Engineer: The target is a nuclear transport factor 2 family protein from Cytophagales. Its site combines helices, strands and loops, with aromatic, aliphatic and charged side chains. The binder is a nanobody, numbered sequentially rather than by an antibody scheme.

Target sequence: MKLLLLVATTTLLSLLARPARAQNPTPEQLVQQQVDGWNAHDAAAFAAPYADTTALYIYPNQVLKRFKTHDDLQAYYASLFKANPRLHCEVANKMVLKNTVILHEKITGLANRPDSQSLVIYRVEQGKIVSVRFVLD

Starting nanobody: EVQLQESGGGLVQAGGSLRLSCAASGSIDIFDLMGWYRQAPGKQREVVAVINKDGRTKYVDSVKGRFTISRDNAKNTVYLQMNSLKPEDTAVYYCNVRPLDPKVPDEWGKGTLVTVSS

Predicted complex (target, then binder):
Amino acid sequence: MKLLLLVATTTLLSLLARPARAQNPTPEQLVQQQVDGWNAHDAAAFAAPYADTTALYIYPNQVLKRFKTHDDLQAYYASLFKANPRLHCEVANKMVLKNTVILHEKITGLANRPDSQSLVIYRVEQGKIVSVRFVLD
Amino acid sequence: EVQLQESGGGLVQAGGSLRLSCAASGSIDIFDLMGWYRQAPGKQREVVAVINKDGRTKYVDSVKGRFTISRDNAKNTVYLQMNSLKPEDTAVYYCNVRPLDPKVPDEWGKGTLVTVSS
Repeated sequence: MKLLLLVATTTLLSLLARPARAQNPTPEQLVQQQVDGWNAHDAAAFAAPYADTTALYIYPNQVLKRFKTHDDLQAYYASLFKANPRLHCEVANKMVLKNTVILHEKITGLANRPDSQSLVIYRVEQGKIVSVRFVLD
Repeated sequence: EVQLQESGGGLVQAGGSLRLSCAASGSIDIFDLMGWYRQAPGKQREVVAVINKDGRTKYVDSVKGRFTISRDNAKNTVYLQMNSLKPEDTAVYYCNVRPLDPKVPDEWGKGTLVTVSS
């Protein structure tokens, strides 16, 4: 009786707590997912909305990094979060147009580095972030 | 992708000098910190000298007064002037650049060998 009740409540809570899936997340939702992952210091959650071969640029087109695999991307940010336990990204402003999301990001909590700000341009294709362009001061 | 090309390594006698150069394939004014690291055989990679965007420098104690780091933004190049070289300075020297935005990974050069003979 008590064990069956615990199993039923656990199963029901699991069904009610299922993450939103089976629908296509919007470009804004994908970009928010990686912000949430960053602030949770969760590399898997941060990396999940990224494509397998994401490229990072300085605006407009200076290539900074091309991640060769999704695992390389996830491993890099796992190391970054581990080294910076107070890391935080504040989104001060957001603009969305179709497959393009632009965030004004303020990053704090870096060990041995000053706080930073950027306008960050995210491009979404086929339900994944495929490129990130940084507009630096 | 930003690529770093080190040059200026080689064999030199103790007391000699070398100048290392690290040329970037793009603008370096986007980097918060640039520097030289070295790895001797069987040892961990260690910082040698760093220079920030404002031109402030830091050195490991063992090279203070002998090594000078500088940067030339017009040439997208970071330099390490190494004077009064000692056999214990023998190592592979690596250039590193750290972008202003922490979402962008550091980049490393492939390294240049410095051998100081006694």

Analyst: Every structure and binding effect discussed here is computed, not measured in a laboratory.

Engineer: The first round makes Leu100Tyr and Pro102Ile in the binder's CDR3 loop. Leu100 touches target Leu136 and has a backbone hydrogen bond to Arg113, while Pro102 rests against target Trp38, Ile107 and Leu110. What happens?

Analyst: Predicted affinity falls, so the starting design remains the current lead. The variant cannot be placed reliably, and neither replacement can be blamed alone.

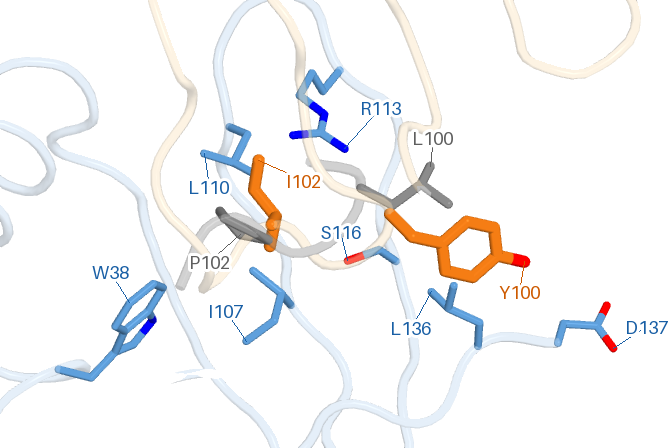
Leu100Tyr and Pro102Ile near target Trp38, Ile107, Arg113 and Leu136, with old side chains gray, new ones orange and target residues blue. Only one of the repeated predictions is pictured each time, with dashes for its possible hydrogen bonds; the description keeps to bonds found in a majority of the models.

Engineer: What about Ser27Val in CDR1, where serine only grazes target Gln62?

Analyst: It is predicted to strengthen binding and is kept. Valine sits against Gln62, and backbone hydrogen bonds appear from binder Gly26 to target Gln62 and binder Asp106 to target Tyr76. The branched side chain probably fills this space better.

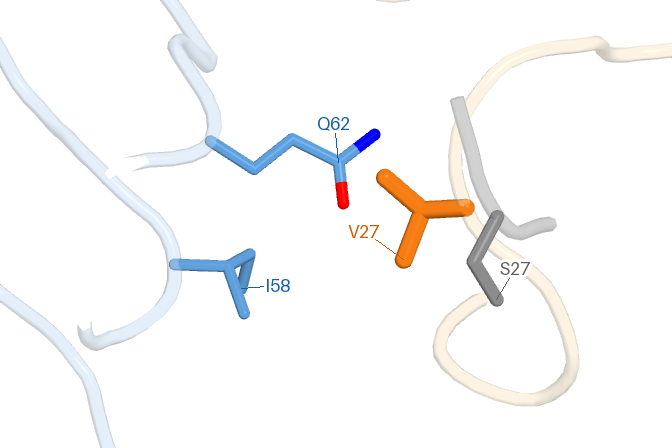
Ser27Val beside target Ile58 and Gln62.

Engineer: Next come Ile30Val and Pro102Leu. Ile30, in CDR1, contacts target Ile58 and Leu136, and Pro102 contacts target Ile107 and Leu110.

Analyst: Predicted affinity decreases sharply, and both are dropped. Those contacts persist and leucine adds target Arg113, but binder Gly26 loses its hydrogen bond. Losing proline's rigidity may be costly, though the smaller valine could contribute.

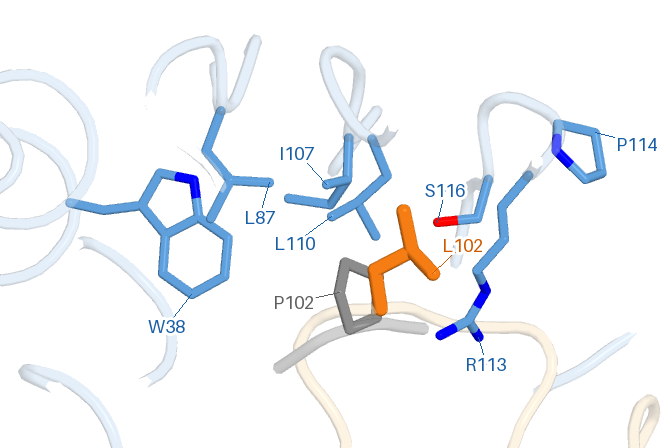
Pro102Leu near target Ile107, Leu110 and Arg113.

Engineer: And Leu100Phe with Lys103Arg? Leu100 now just brushes the target. Lys103, also in CDR3, forms a salt bridge with target Glu105, hydrogen bonds to Gln34, Tyr77 and Tyr122, and lies against Trp38 and Phe134.

Analyst: The pair is predicted to bind far worse and is discarded. No dependable placement emerges. Arginine's broad tip may not suit lysine's surroundings, but phenylalanine's bulk could also matter.

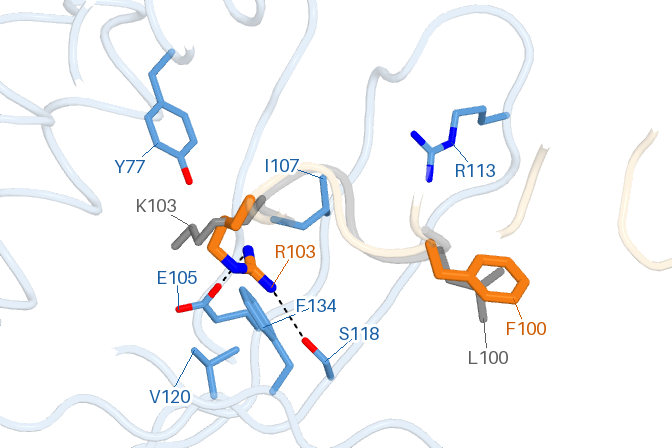
Leu100Phe and Lys103Arg with target Tyr77, Glu105, Arg113 and Phe134.

Engineer: How do Arg98Trp and Val104Ala fare in CDR3? Arg98 lies against the similarly positive target Arg113, and Val104 touches target Leu64 and Phe134.

Analyst: Predicted affinity rises, and both join the current lead. Tryptophan meets target Leu80 and Arg113, alanine retains only Phe134, and binder Pro99 picks up target Leu64. Trading charge repulsion for an aromatic ring beside arginine plausibly helps, though this round does not separate the two replacements.

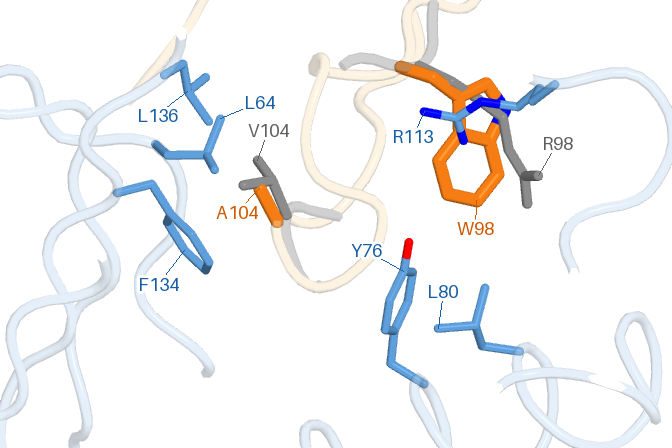
Arg98Trp and Val104Ala among target Leu64, Leu80, Arg113 and Phe134.

Engineer: Now Lys58Asn and Asp106Glu. Binder Lys58, in CDR2, hydrogen bonds to target Asn112. Asp106, in CDR3, bonds to target Tyr76 through both backbone and side chain.

Analyst: They are predicted to weaken binding greatly, so neither stays. Asparagine makes no lasting contact, and glutamate leans on Tyr76 with only the backbone bond left. Binder Val2 also loses its backbone pairing with target Val63. Together, these missing hydrogen bonds may explain the drop.

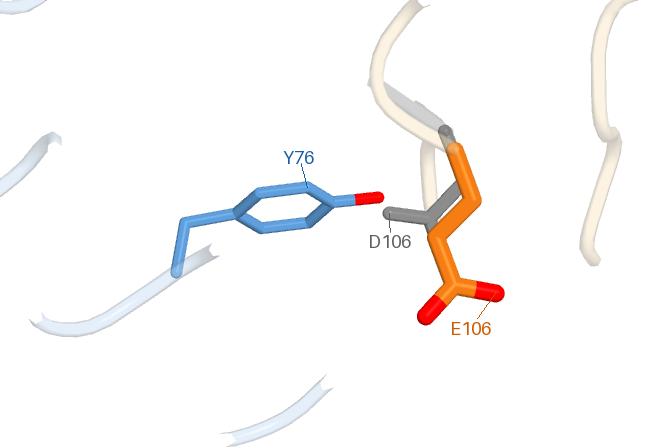
Asp106Glu beside target Tyr76.

Engineer: What of Gly26Gln and Ala104Met? Gly26, in CDR1, scarcely reaches target Gln62, and Ala104 touches target Phe134.

Analyst: Predicted affinity is essentially unchanged, and the current lead stands. Glutamine hydrogen bonds to Gln62, and methionine spreads across target Ile58, Leu64, Phe134 and Leu136. However, binder Val2, Pro99 and Leu100 lose contacts, perhaps cancelling the gains.

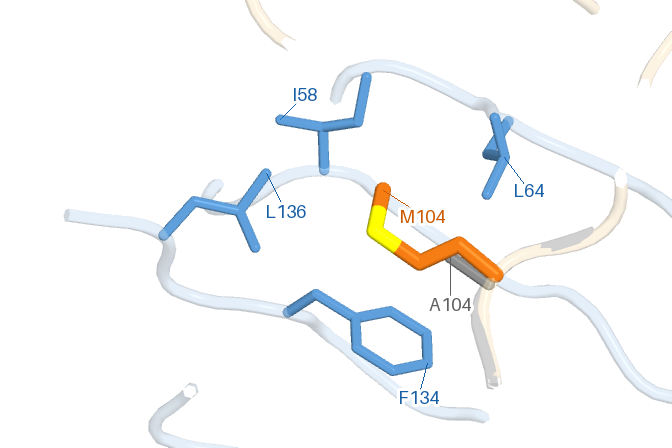
Ala104Met among target Ile58, Leu64, Phe134 and Leu136.

Engineer: Then come Lys53Arg and Leu100Thr. Lys53, in CDR2, has no stable partner, while Leu100 rests on target Leu136.

Analyst: This design is predicted to bind better and becomes the current lead. Arginine hydrogen bonds to the backbone of target Asp137, while threonine only skims the surface. Binder Asp32 gains target Pro114, and binder Lys58 loses its bond to target Asn112, which therefore seems dispensable. Arginine's reach may help, as may reduced bulk at position 100.

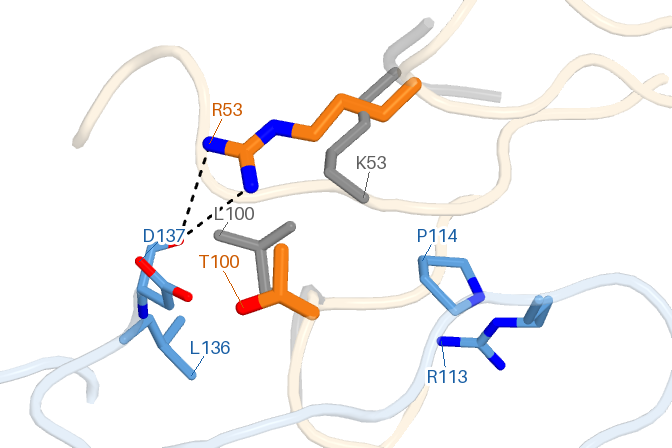
Lys53Arg and Leu100Thr near target Arg113, Pro114, Leu136 and Asp137.

Engineer: Consider Val27Asp with Pro102Leu. Val27 touches target Ile58 and Gln62, with a backbone hydrogen bond to the latter. Pro102 still meets target Ile107 and Leu110.

Analyst: Predicted affinity is much lower, so both are rejected. Aspartate hardly reaches Gln62, and binder Asp32 loses its salt bridge to target Arg113, although leucine adds contacts with Arg113 and Ser116. A charge probably suits Ile58 poorly. Every variant lacking Pro102 has fared worse, suggesting its ring shapes the loop, but each carried another replacement.

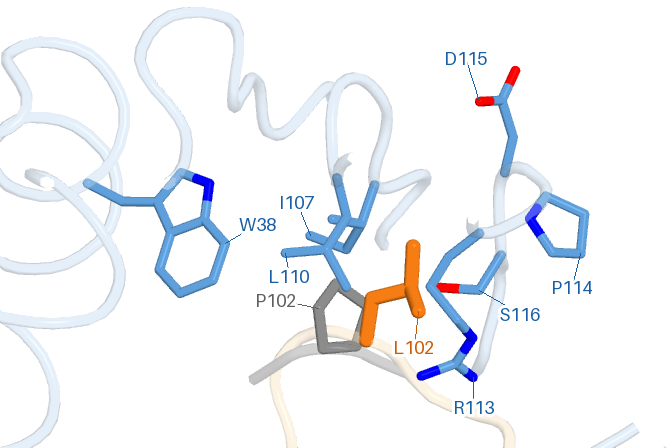
Pro102Leu with target Ile107, Leu110, Arg113 and Ser116.

Engineer: What follows from Arg53Asn and Asp101Tyr? Arg53 holds the backbone of target Asp137. Asp101, in CDR3, hydrogen bonds to target Ser118 and touches Phe134, close to the likewise negative Glu105.

Analyst: Predicted affinity decreases, and neither is kept. Tyrosine hydrogen bonds to target Glu105 and contacts Ile107, Val120 and their neighbors, but the Ser118 bond goes and asparagine has no steady partner. The lost bonds may outweigh the extra contact and charge relief.

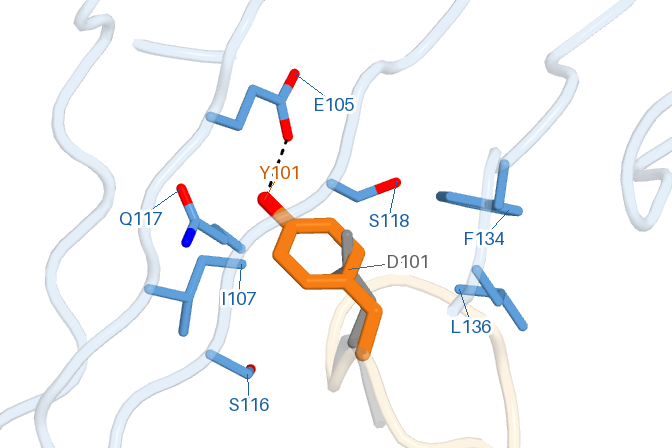
Asp101Tyr among target Glu105, Ile107, Ser118 and Phe134.

Engineer: Next are Trp98Arg and Lys103Arg. Trp98 lies against target Leu80 and Arg113, and Lys103 retains its network around target Glu105.

Analyst: Predicted affinity falls steeply, leaving the current lead in place. The nanobody sits differently, with Arg98 again facing a like charge. Arg103 keeps target Glu105 and Tyr122 but loses the bonds to Gln34 and Tyr77. Both rounds containing Lys103Arg show large losses, hinting that charge alone is insufficient, though neither isolates it.

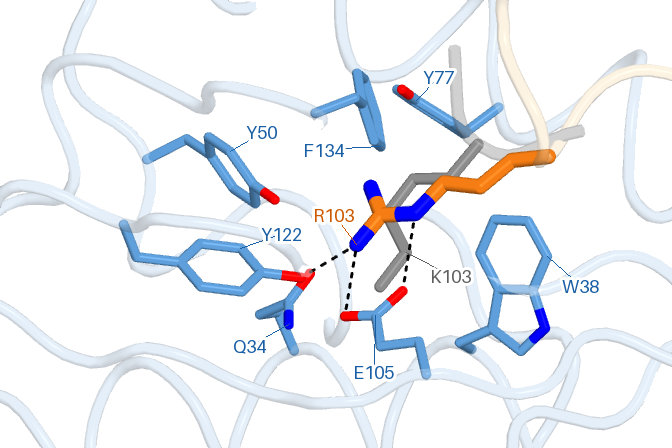
Lys103Arg among target Gln34, Trp38, Tyr77, Glu105 and Tyr122.

Engineer: How about Arg56Leu in CDR2? That arginine has no persistent target contact.

Analyst: Predicted affinity stays about level, and the replacement is not adopted. Leucine finds no steady partner either, so this position probably contributes little.

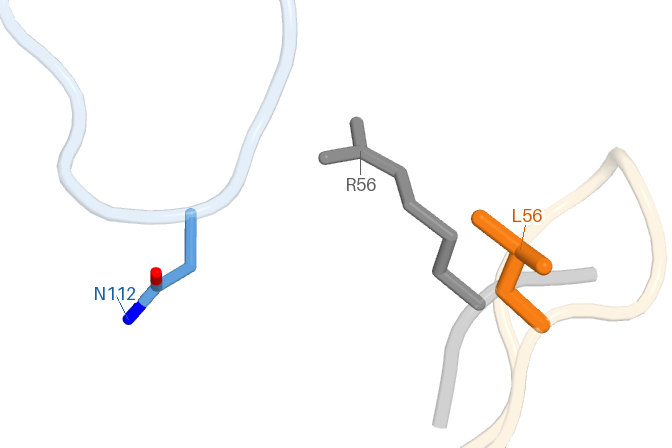
Arg56Leu with target Asn112.

Engineer: Now Asp32Glu and Pro105Arg. Asp32, in CDR1, has a salt bridge to target Arg113 and touches Pro114. Binder Pro105, in CDR3, nestles among target Leu56, Leu64, Lys65, Phe67 and Tyr76.

Analyst: The variant is predicted to bind much worse and is set aside. Its placement is too uncertain to read contacts. A long, charged arginine likely fits that mostly hydrophobic patch poorly, and the longer glutamate might disturb the salt bridge.

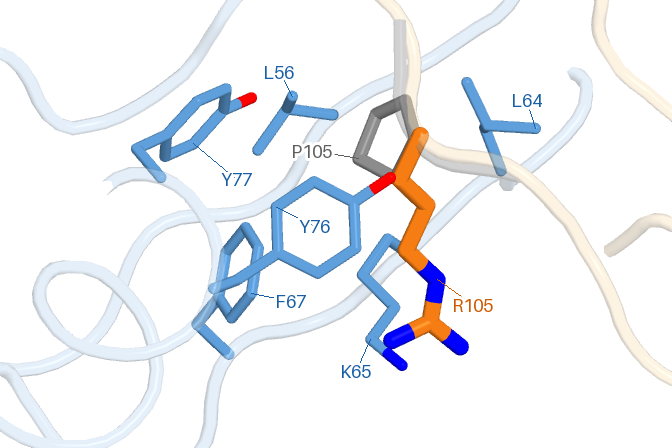
Pro105Arg, laid onto the earlier design's pose, with target Leu56, Leu64, Lys65, Phe67 and Tyr76.

Engineer: And Val27Met with Asp106Ala? Val27 contacts target Ile58 and Gln62, and Asp106 hydrogen bonds to target Tyr76.

Analyst: They are predicted to weaken binding substantially, and both are dropped. Methionine touches only Gln62, and alanine keeps only the backbone bond to Tyr76. Binder Val2's backbone pairing and Asp32's salt bridge also disappear. Both replacements tried at Asp106 remove its side-chain bond, a plausible shared cause, though neither came alone.

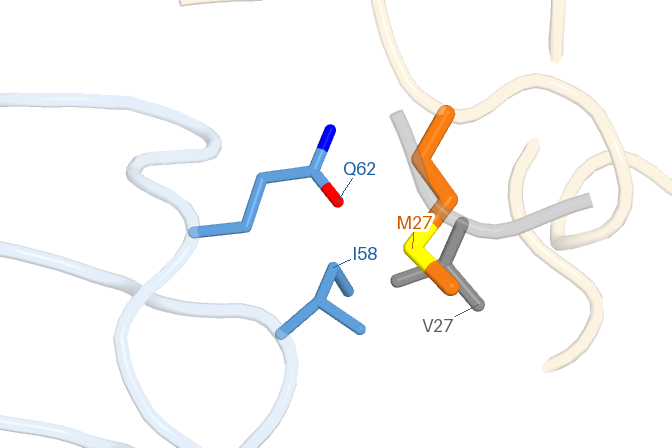
Val27Met beside target Ile58 and Gln62.

Engineer: What about Arg56Tyr and Pro105Ile? Binder Arg56 has no regular partner, while Pro105 occupies the patch around target Leu64, Phe67 and Tyr76.

Analyst: Predicted affinity is far lower, so neither is carried forward. Tyrosine makes no lasting contact, and isoleucine keeps most of the patch, exchanging target Leu64 for Tyr77. These contacts do not explain so large a loss. Since binder position 56 tolerated leucine, losing proline's backbone constraint seems the likelier cause.

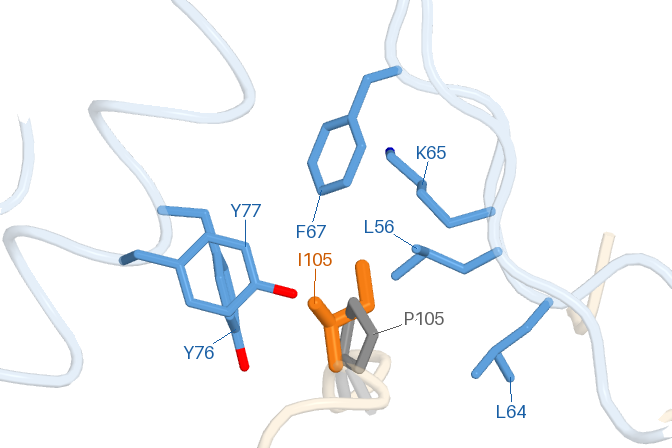
Pro105Ile among target Leu56, Leu64, Phe67, Tyr76 and Tyr77.

Engineer: Which design is best overall?

Analyst: The one carrying Ser27Val, Lys53Arg, Arg98Trp, Leu100Thr and Val104Ala. Its predicted affinity is far higher than the starting design's, and its interface is modelled with confidence.

Final sequence: EVQLQESGGGLVQAGGSLRLSCAASGVIDIFDLMGWYRQAPGKQREVVAVINRDGRTKYVDSVKGRFTISRDNAKNTVYLQMNSLKPEDTAVYYCNVWPTDPKAPDEWGKGTLVTVSS

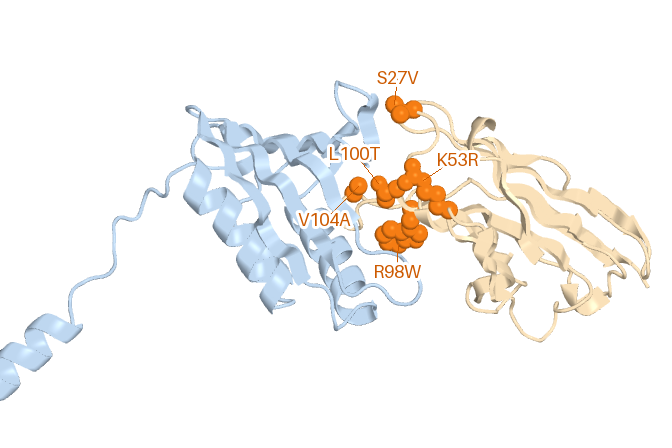
The whole final complex, with the target pale blue, the binder pale orange and side chains that differ from the start as orange spheres.

Engineer: So what does this target want from a binder?

Analyst: The predictions favor an interface carried by CDR3. That means lysine at 103 for the polar network around target Glu105, prolines at 102 and 105 against hydrophobic patches, and aspartates at 101 and 106 bonding to target Ser118 and Tyr76. They also favor an aromatic residue at binder 98 and aspartate at binder 32 around target Arg113. Support comes from compact valine at binder 27, arginine at binder 53 reaching the target backbone, and framework Val2 pairing with target Val63. Small side chains suffice at binder 100 and 104.

Most replacements came in pairs, so these preferences are largely inferred. The predictions argue against replacing those prolines or Lys103, placing a positive charge at binder 98, sacrificing Asp106's side-chain hydrogen bond, or adding bulk merely to gain contacts.